Biochemist: The target is a polyketide cyclase from an Actinomycetes bacterium, possibly just one domain, with this sequence: MNLNHYEFHSAWSIDAVPGELFDALNDVMRYPLWWPEIKEVVDLGGEGHLIVARSLLPYNLRFESRPGVVDREAGILETIMTGDLEGYSRWKLSPEGIGTRVVFEERVDANKKLLRRLALVGRPLFIANHSLMMHRARRGMTVYMAGWSAARGGDR

The starting design is an 89-residue minibinder: MRYDFLLSEDGLSDDDRARLLRKARRGIESGDSDDDRAAAAMAYTFAVGTSPDTTAEERRFLRRARRVFREAYEKELADDDDDDFFDLD

Here is the predicted structure of the unmutated complex.
């Protein structure tokens, strides 16, 4: 049993058109505008990004993200992570009425020494913290897409 | 499972928050190991942050919690203070 391995699953219903939501999720440079815990994103070129995440917990996570599968028609956005987190995440988007059903999966190993040292006693808190981050991400995305639709309503 | 609780989009309920703060405070004050006290410090920091409406007492104790955590893991946290790539104010 690997105490430093984490698997997360979240599901959202977002009142936004699937194609627009896909474009927003594919725009990694703008994540800090809607996802509170994503503090900075630096363009590394070659479609890579360096991400700095800071939650309520008193440490930073720094990792690189690079695209995996990017399939707008299928509604699949994968991200390959290396650094403090190693593994992948995936957004899967499906039409749901006039909005979008979003399934998020993440499978990662925590490479940060702090997290590895504290895995036994801290694991439940890390899992709860991730759940909170995803709740805040959903709320932020909902607000962000409302502004997205208003600003772009005449165009698309 | 020492810090299990239910979360919502609005964070912790008032009761769960108060319970977590009390438990984490005791862990900081009476923990048997650096790891136990540090885990308690993380839990206290987390609980304070789940609400925008904090008390002066919470903010004062939060400073102690952060100090306990930093002192226990100073070497591991040094990478978090590296500003070569970012402004991490």
């Amino acid at each position: 049993m690997n105490l430093n391995h984490y698997e997360f699953h979240s599901a959202w219903s977002i009142d936004a058109v699937p194609g627009e939501l896909f474009d927003a999720l594919n725009d990694v440079m703008r994540y800090p505008l809607w996802w509170p815990e994503i503090k900075e994103v630096v363009d590394l070129g070659g479609e890579g990004h360096l991400i700095v995440a800071r939650s309520l917990l008193p440490y930073n996570l720094r990792f690189e993200s690079r695209p995996g599968v990017v399939d707008r028609e299928a509604g699949i956005l994968e991200t390959i992570m290396t650094g403090d987190l190693e593994g992948y995440s995936r957004w899967k988007l499906s039409p749901e009425g006039i909005g979008t059903r979003v399934v998020f999966e993440e499978r990662v190993d925590a490479n940060k020494k702090l997290l590895r040292r504290l895995a036994l006693v801290g694991r439940p808190l890390f899992i709860a913290n991730h759940s909170l981050m995803m709740h805040r991400a959903r709320r932020g995305m909902t607000v962000y897409m409302a502004g997205w639709s208003a600003a772009r309503g005449g165009d698309r | 499972m020492r810090y299990d609780f239910l979360l919502s989009e609005d964070g912790l309920s008032d009761d769960d928050r108060a319970r977590l703060l009390r438990k984490a405070r005791r862990g900081i004050e009476s923990g048997d190991s650096d790891d136990d006290r540090a885990a308690a410090a993380m839990a206290y920091t987390f609980a304070v942050g789940t609400s925008p409406d904090t008390t002066a007492e919470e903010r004062r104790f939060l400073r102690r919690a952060r100090r306990v955590f930093r002192e226990a893991y100073e070497k591991e946290l040094a990478d978090d203070d590296d500003d070569d790539f970012f402004d991490l104010d």

How does it sit?

Structural biologist: Its second helix lays Met42 and Phe46 on a largely hydrophobic target surface that includes Leu56, Leu57, Leu118, Leu125 and Phe126. Its third helix brings Phe69 and Tyr73 against target Leu114, and binder Asp35 and Glu76 form salt bridges with target Arg117. All structures are computed, and each effect comes from comparing predicted interfaces, with nothing measured.

Biochemist: With that as the template, what does p.Asp36Glu + p.Gly49Leu do? Both sit in the second helix, grazing target Val121 and Leu56 respectively.

Structural biologist: The pair is predicted to destabilize the complex. No reliable pose emerges, so I can't describe new contacts or blame either substitution.

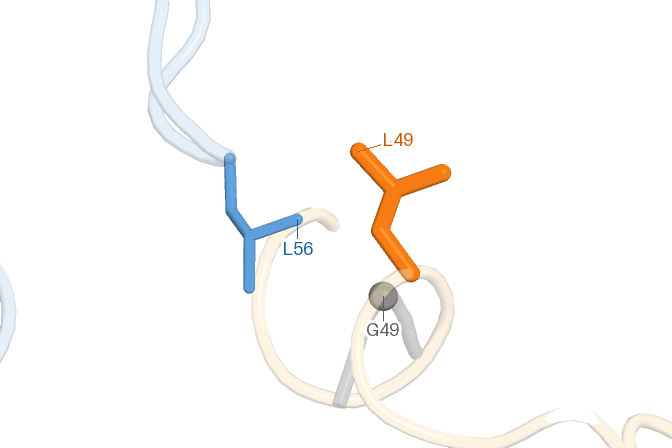
Binder p.Gly49Leu beside target Leu56, with the old residue gray, the new one orange and the target blue. The close-ups each come from a single predicted structure, whose polar contacts are dashed; the text follows the consensus of the predictions, so the two can differ.

Biochemist: And p.Phe46Leu + p.Leu88Phe? Phe46 rests on target Leu56, Leu57, Leu125, Asn129 and Leu132, while Leu88, in the tail, just brushes target Arg62.

Structural biologist: This design is predicted to diminish binding, and its placement is uncertain. Leucine may fill that broad patch less well than a ring, but the tail changes too.

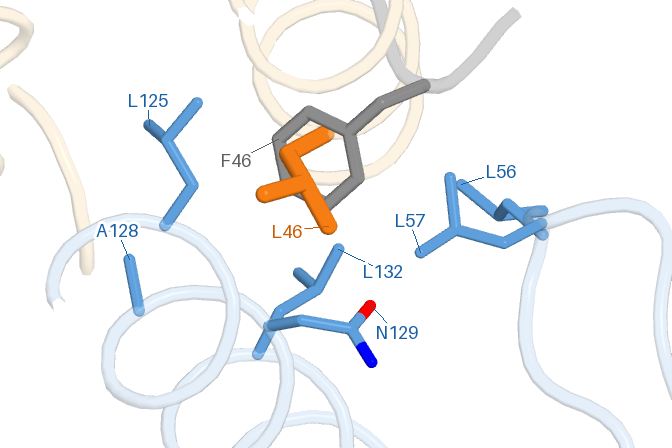
Binder p.Phe46Leu among target Leu56, Leu57, Leu125 and Leu132.

Biochemist: Take p.Phe69Val + p.Phe86Leu. Phe69 lies against target Pro58 and Leu114, and Phe86, in the tail, has no lasting contact.

Structural biologist: Predicted binding is essentially unchanged, and the template stays. The pose shifts, neither new residue holds the target, and binder Met42 leaves target Phe126. The contacts don't explain why these losses cost so little.

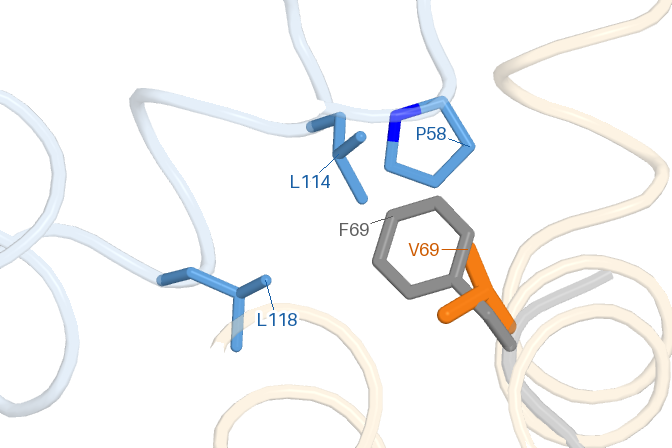
Binder p.Phe69Val near target Pro58, Leu114 and Leu118.

Biochemist: What about p.Gly49Val alone, at the glycine skimming target Leu56?

Structural biologist: It is predicted to destabilize the complex, with no trustworthy pose. Valine's branching near the backbone may suit this helical site poorly.

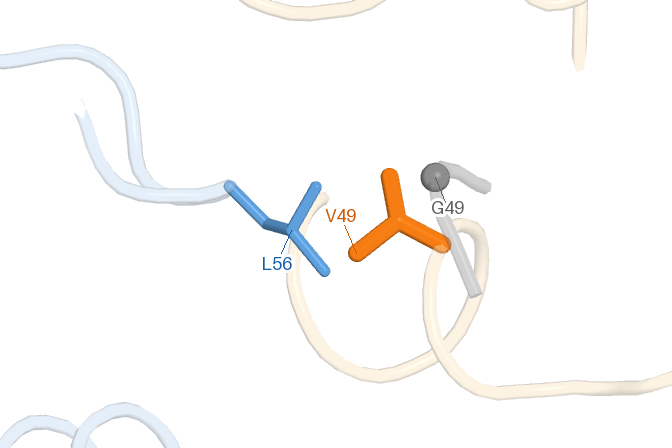
Binder p.Gly49Val next to target Leu56.

Biochemist: Its neighbor Thr50 lightly touches target Leu56 and Leu132. How does p.Thr50Gln fare?

Structural biologist: The prediction is diminished binding and an unsettled pose. A longer polar side chain could be awkward beside those leucines, though that is only an inference.

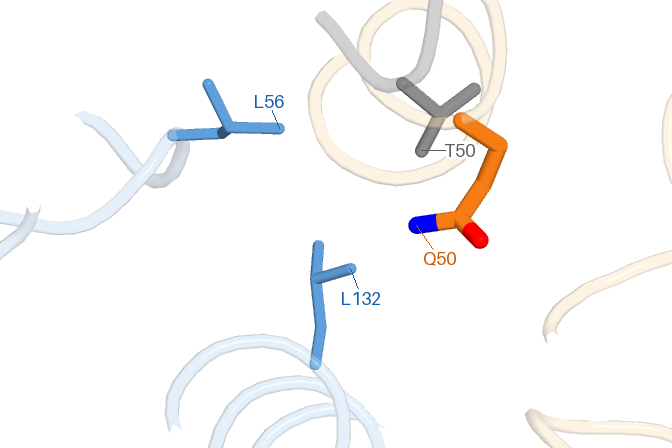
Binder p.Thr50Gln with target Leu56 and Leu132.

Biochemist: Consider p.Ala39Ile + p.Arg66Leu. Ala39, in the second helix, meets target Val121, and Arg66, in the third, is near the like-charged target Arg54.

Structural biologist: Together they are predicted to destabilize the complex, leaving no dependable pose. Any relief of charge repulsion isn't enough. Isoleucine might crowd the site, but its effect isn't isolated.

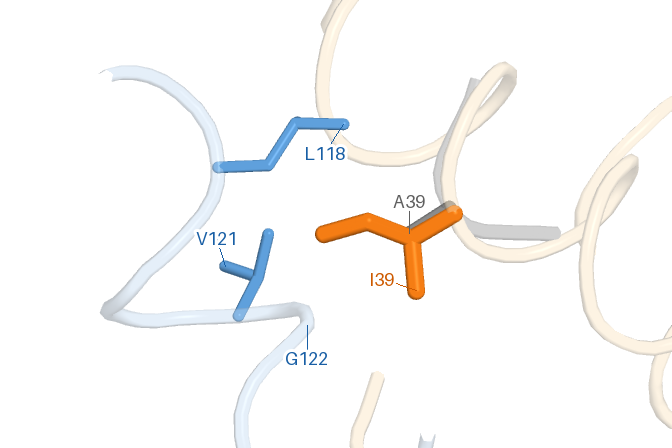
Binder p.Ala39Ile facing target Leu118, Val121 and Gly122.

Biochemist: How about p.Phe5Val + p.Gly49Asp? Phe5, in the N-terminal loop, covers target Leu125 and Ala128, and Gly49 grazes target Leu56.

Structural biologist: That combination is predicted to diminish binding, and where it docks is unclear. Shrinking a hydrophobic side chain or putting a charge beside leucine could each be responsible.

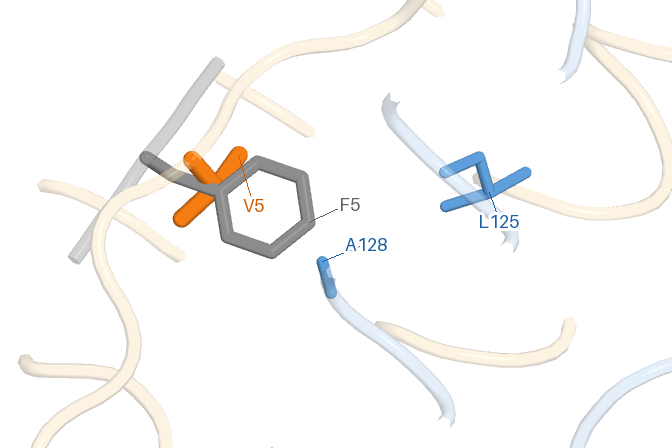
Binder p.Phe5Val by target Leu125 and Ala128.

Biochemist: In p.Glu9Arg + p.Ala43Val, the loop residue Glu9 starts out touching target His135, pairing with target Arg138 and hydrogen-bonding through backbone to target Arg139. Ala43, in the second helix, brushes target Leu125.

Structural biologist: Predicted stability stays about level, so neither is kept. The pose shifts, binder Arg9 finds no steady partner, and binder Val43 still only brushes target Leu125. The salt bridge seems dispensable.

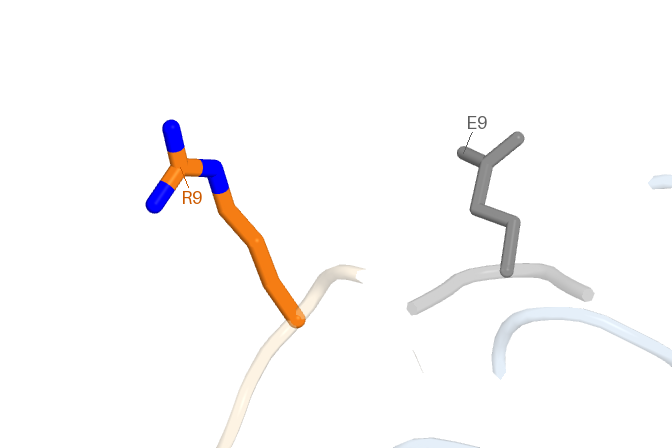
Binder p.Glu9Arg, with no target residue close enough to draw.

Biochemist: What of p.Ala39Val + p.Gly49Leu, where the alanine touches target Val121 and the glycine hardly reaches target Leu56?

Structural biologist: This is predicted to stabilize the complex greatly, and it becomes the template. Binder Val39 nestles against target Leu118, Val121 and Gly122, while binder Leu49 presses on target Leu56. The pose shifts, with binder Leu6 and Leu7 reaching target Pro124 and binder Phe5 letting go. Added hydrophobic surface at two points along the helix probably helps. Leu49 also appears in the unfavorable design with Glu36, though, so context matters and neither substitution gets sole credit.

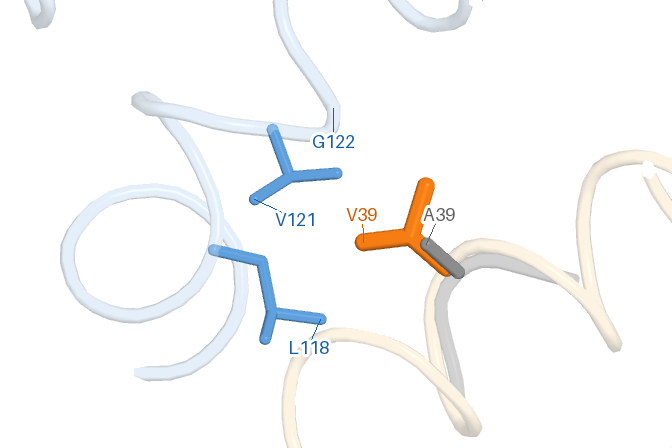
Binder p.Ala39Val against target Leu118, Val121 and Gly122.

Biochemist: In this template, Phe86 lies on target Arg54, Pro58 and Tyr59. What happens with p.Phe86Asn?

Structural biologist: Binding is predicted to diminish sharply. Asparagine makes no stable contact and the pose moves. The ring likely anchors the tail in a way a small polar group cannot. The earlier change to leucine came when this position wasn't engaged.

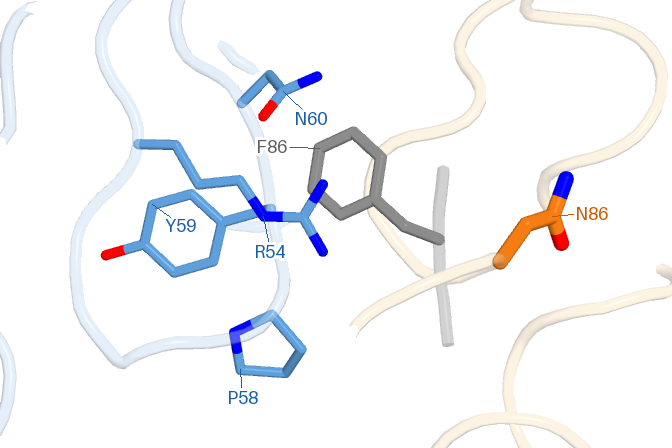
Binder p.Phe86Asn near target Arg54, Pro58 and Tyr59.

Biochemist: And p.Thr45Lys, where the second helix makes glancing contact with target Leu56?

Structural biologist: It is predicted to boost binding and joins the template. The lysine lies along target Leu56 and hydrogen-bonds to its backbone, so a long hydrocarbon stem with a donor at its tip seems well suited. That apparently outweighs losses elsewhere, including the hydrogen bond from binder Asp84 to target Asn60.

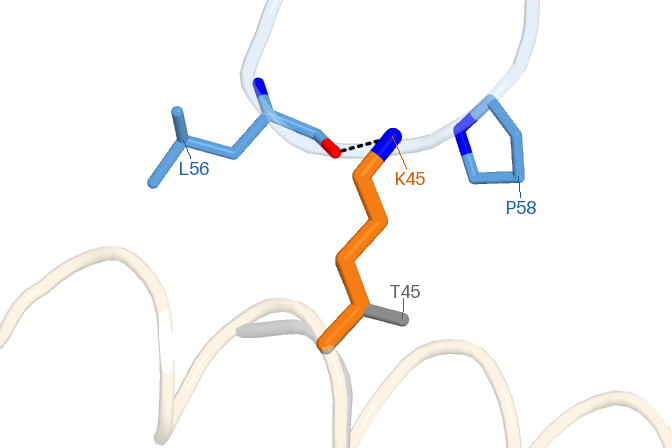
Binder p.Thr45Lys alongside target Leu56 and Pro58.

Biochemist: Leu77, in the third helix, has no persistent target contact. What does p.Leu77Phe give?

Structural biologist: No appreciable change in predicted stability, so leucine stays. The ring does reach target Lys113, Leu114 and Arg117, but added contact needn't mean added benefit, and the contacts don't show why.

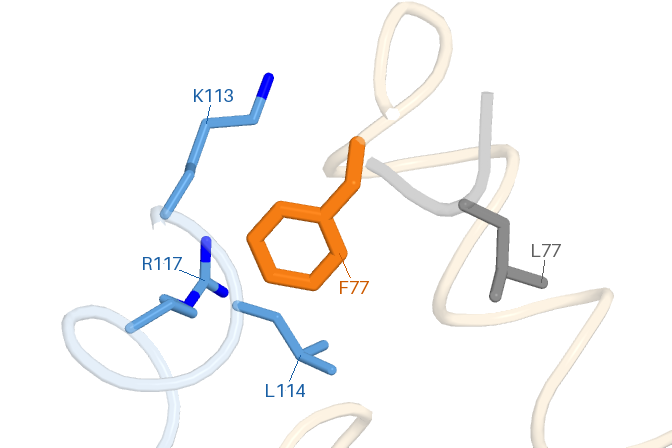
Binder p.Leu77Phe with target Lys113, Leu114 and Arg117.

Biochemist: Then p.Ala38Met + p.Phe85Leu? Ala38, in the second helix, sits on target Leu118, and Phe85, in the tail, holds nothing steadily.

Structural biologist: The pair is predicted to stabilize the complex, and both enter the template. Binder Met38 keeps the contact with target Leu118, and binder Leu85 settles on target Tyr59. Binder Tyr3 also gains target Val121, and binder Met42 gains target Leu57. Closer hydrophobic packing is a plausible cause, though I can't divide the credit.

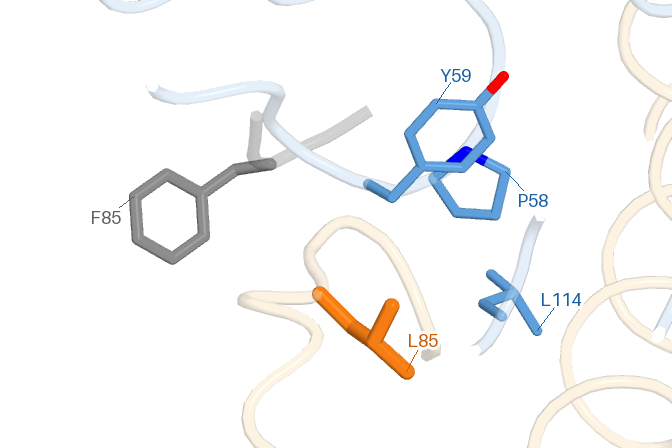
Binder p.Phe85Leu near target Pro58, Tyr59 and Leu114.

Biochemist: What about p.Met42Asn + p.Asp83Ser? Met42 contacts target Leu57, Pro58, Tyr59 and Phe126. Asp83, in the tail, touches target Leu114 and makes backbone-involving hydrogen bonds with it and with target Lys112.

Structural biologist: Strong destabilization is predicted, with no credible pose. Asparagine is a poor match for a hydrophobic cluster, and serine may not sustain the tail's hydrogen bonding. Either or both could matter.

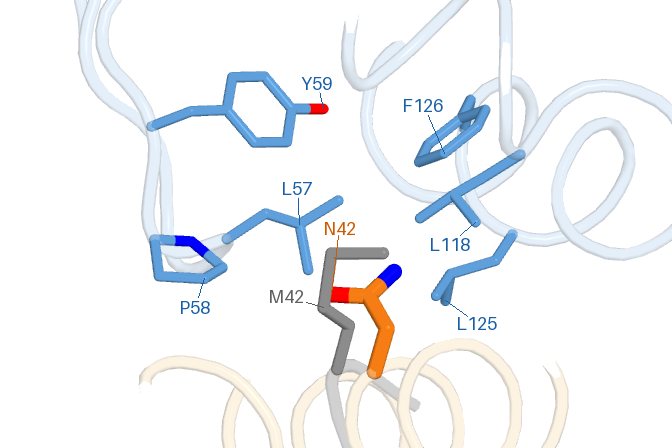
Binder p.Met42Asn amid target Leu57, Pro58, Tyr59 and Phe126.

Biochemist: How does p.Tyr3Trp + p.Val39Leu compare? Tyr3, near the N-terminus, rests on target Val121 and Pro124, and Val39 on target Leu118, Val121 and Gly122.

Structural biologist: It is predicted to diminish binding. The tryptophan retains only target Pro124, the leucine loses target Leu118, and binder Ala43 comes off target Leu125. Larger side chains may hold the surfaces apart. That would fit the isoleucine design too, though position 39 never changes alone.

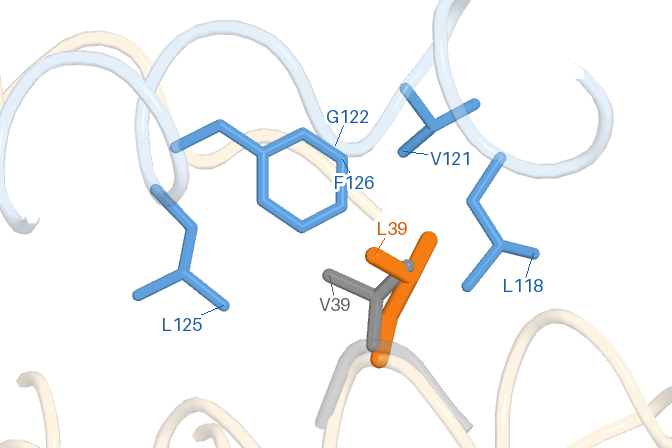
Binder p.Val39Leu opposite target Leu118, Val121 and Gly122.

Biochemist: And p.Met1Trp + p.Phe86Ile? Met1 has no steady partner. Phe86 spans target Arg54, Leu57, Pro58 and Tyr59, with a backbone hydrogen bond to that proline.

Structural biologist: These are predicted to destabilize the complex. Binder Trp1 reaches target Val121 and Pro124 as the N-terminal contacts rearrange, but binder Ile86 only skims target Pro58 and Tyr59. Together with the asparagine result, this suggests the site needs the ring's breadth as well as its hydrophobicity.

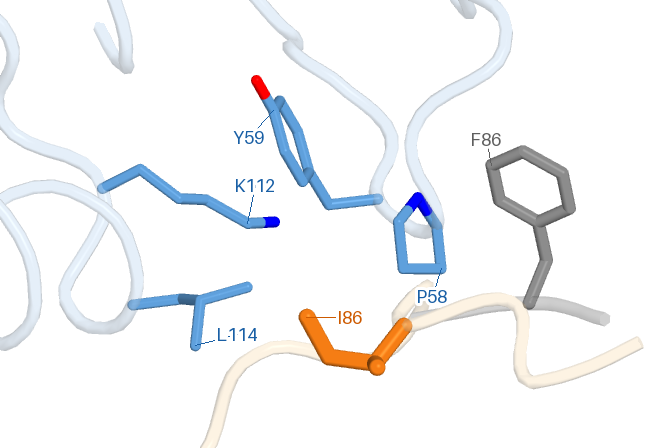
Binder p.Phe86Ile near target Pro58 and Tyr59.

Biochemist: What does p.Lys45Tyr + p.Leu85Tyr do? Lys45 lies along target Leu56 and bonds to its backbone, and Leu85 sits on target Tyr59.

Structural biologist: It is predicted to diminish binding severely. The binder adopts a different pose, with its Tyr45 lacking steady contact and its Tyr85 just grazing target Ile127. Losing the lysine's hydrogen bond may contribute, as may a ring at 85, but the effects can't be separated.

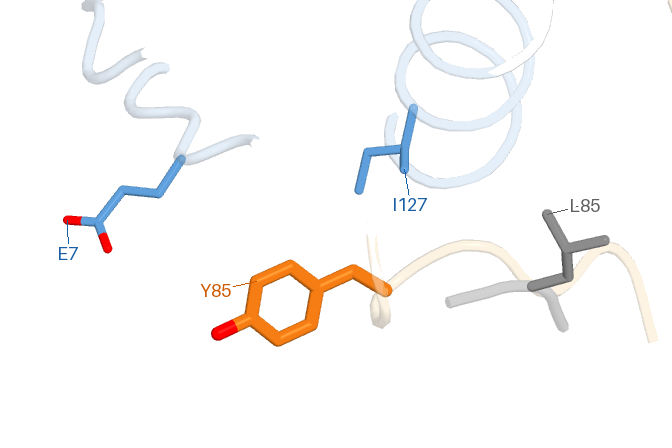
Binder p.Leu85Tyr with target Glu7 and Ile127.

Biochemist: Which design comes out best overall?

Structural biologist: The template carrying p.Ala38Met + p.Ala39Val + p.Thr45Lys + p.Gly49Leu + p.Phe85Leu. It has a confidently modelled interface and is predicted to bind far better than the start. Its sequence is: MRYDFLLSEDGLSDDDRARLLRKARRGIESGDSDDDRMVAAMAYKFAVLTSPDTTAEERRFLRRARRVFREAYEKELADDDDDDLFDLD

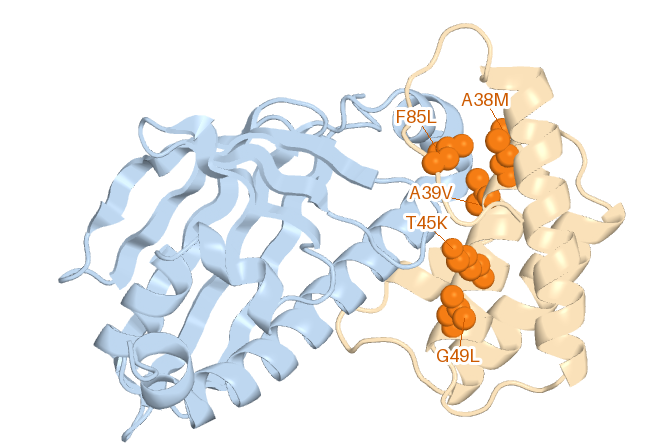
The final complex, with the target pale blue, the binder pale orange and the side chains that differ from the start as orange spheres.

Biochemist: So what does this target want from a binder?

Structural biologist: The predictions favor a helix with a well-fitted hydrophobic face. On the binder, that means Met38 and a compact Val39 by target Leu118, Met42 and an aromatic Phe46 between the target's Leu57 loop and Leu125 helix, and Leu49 on target Leu56. Binder Lys45 adds a long hydrogen-bond donor for that leucine's backbone.

They also favor an anchored tail, with binder Phe86 across target Pro58 and Tyr59, binder Leu85 beside it, and binder Asp83 and Asp84 making polar contacts. Binder Asp35 and Glu76 complement target Arg117, while binder Tyr3, Leu6 and Leu7 cover target Pro124.

The clearest things to avoid, from single substitutions, are asparagine at binder position 86, valine at 49 and glutamine at 50. Paired substitutions also caution against anything larger than valine at 39, a polar residue at 42, a smaller one at 46, and tyrosines at 45 and 85.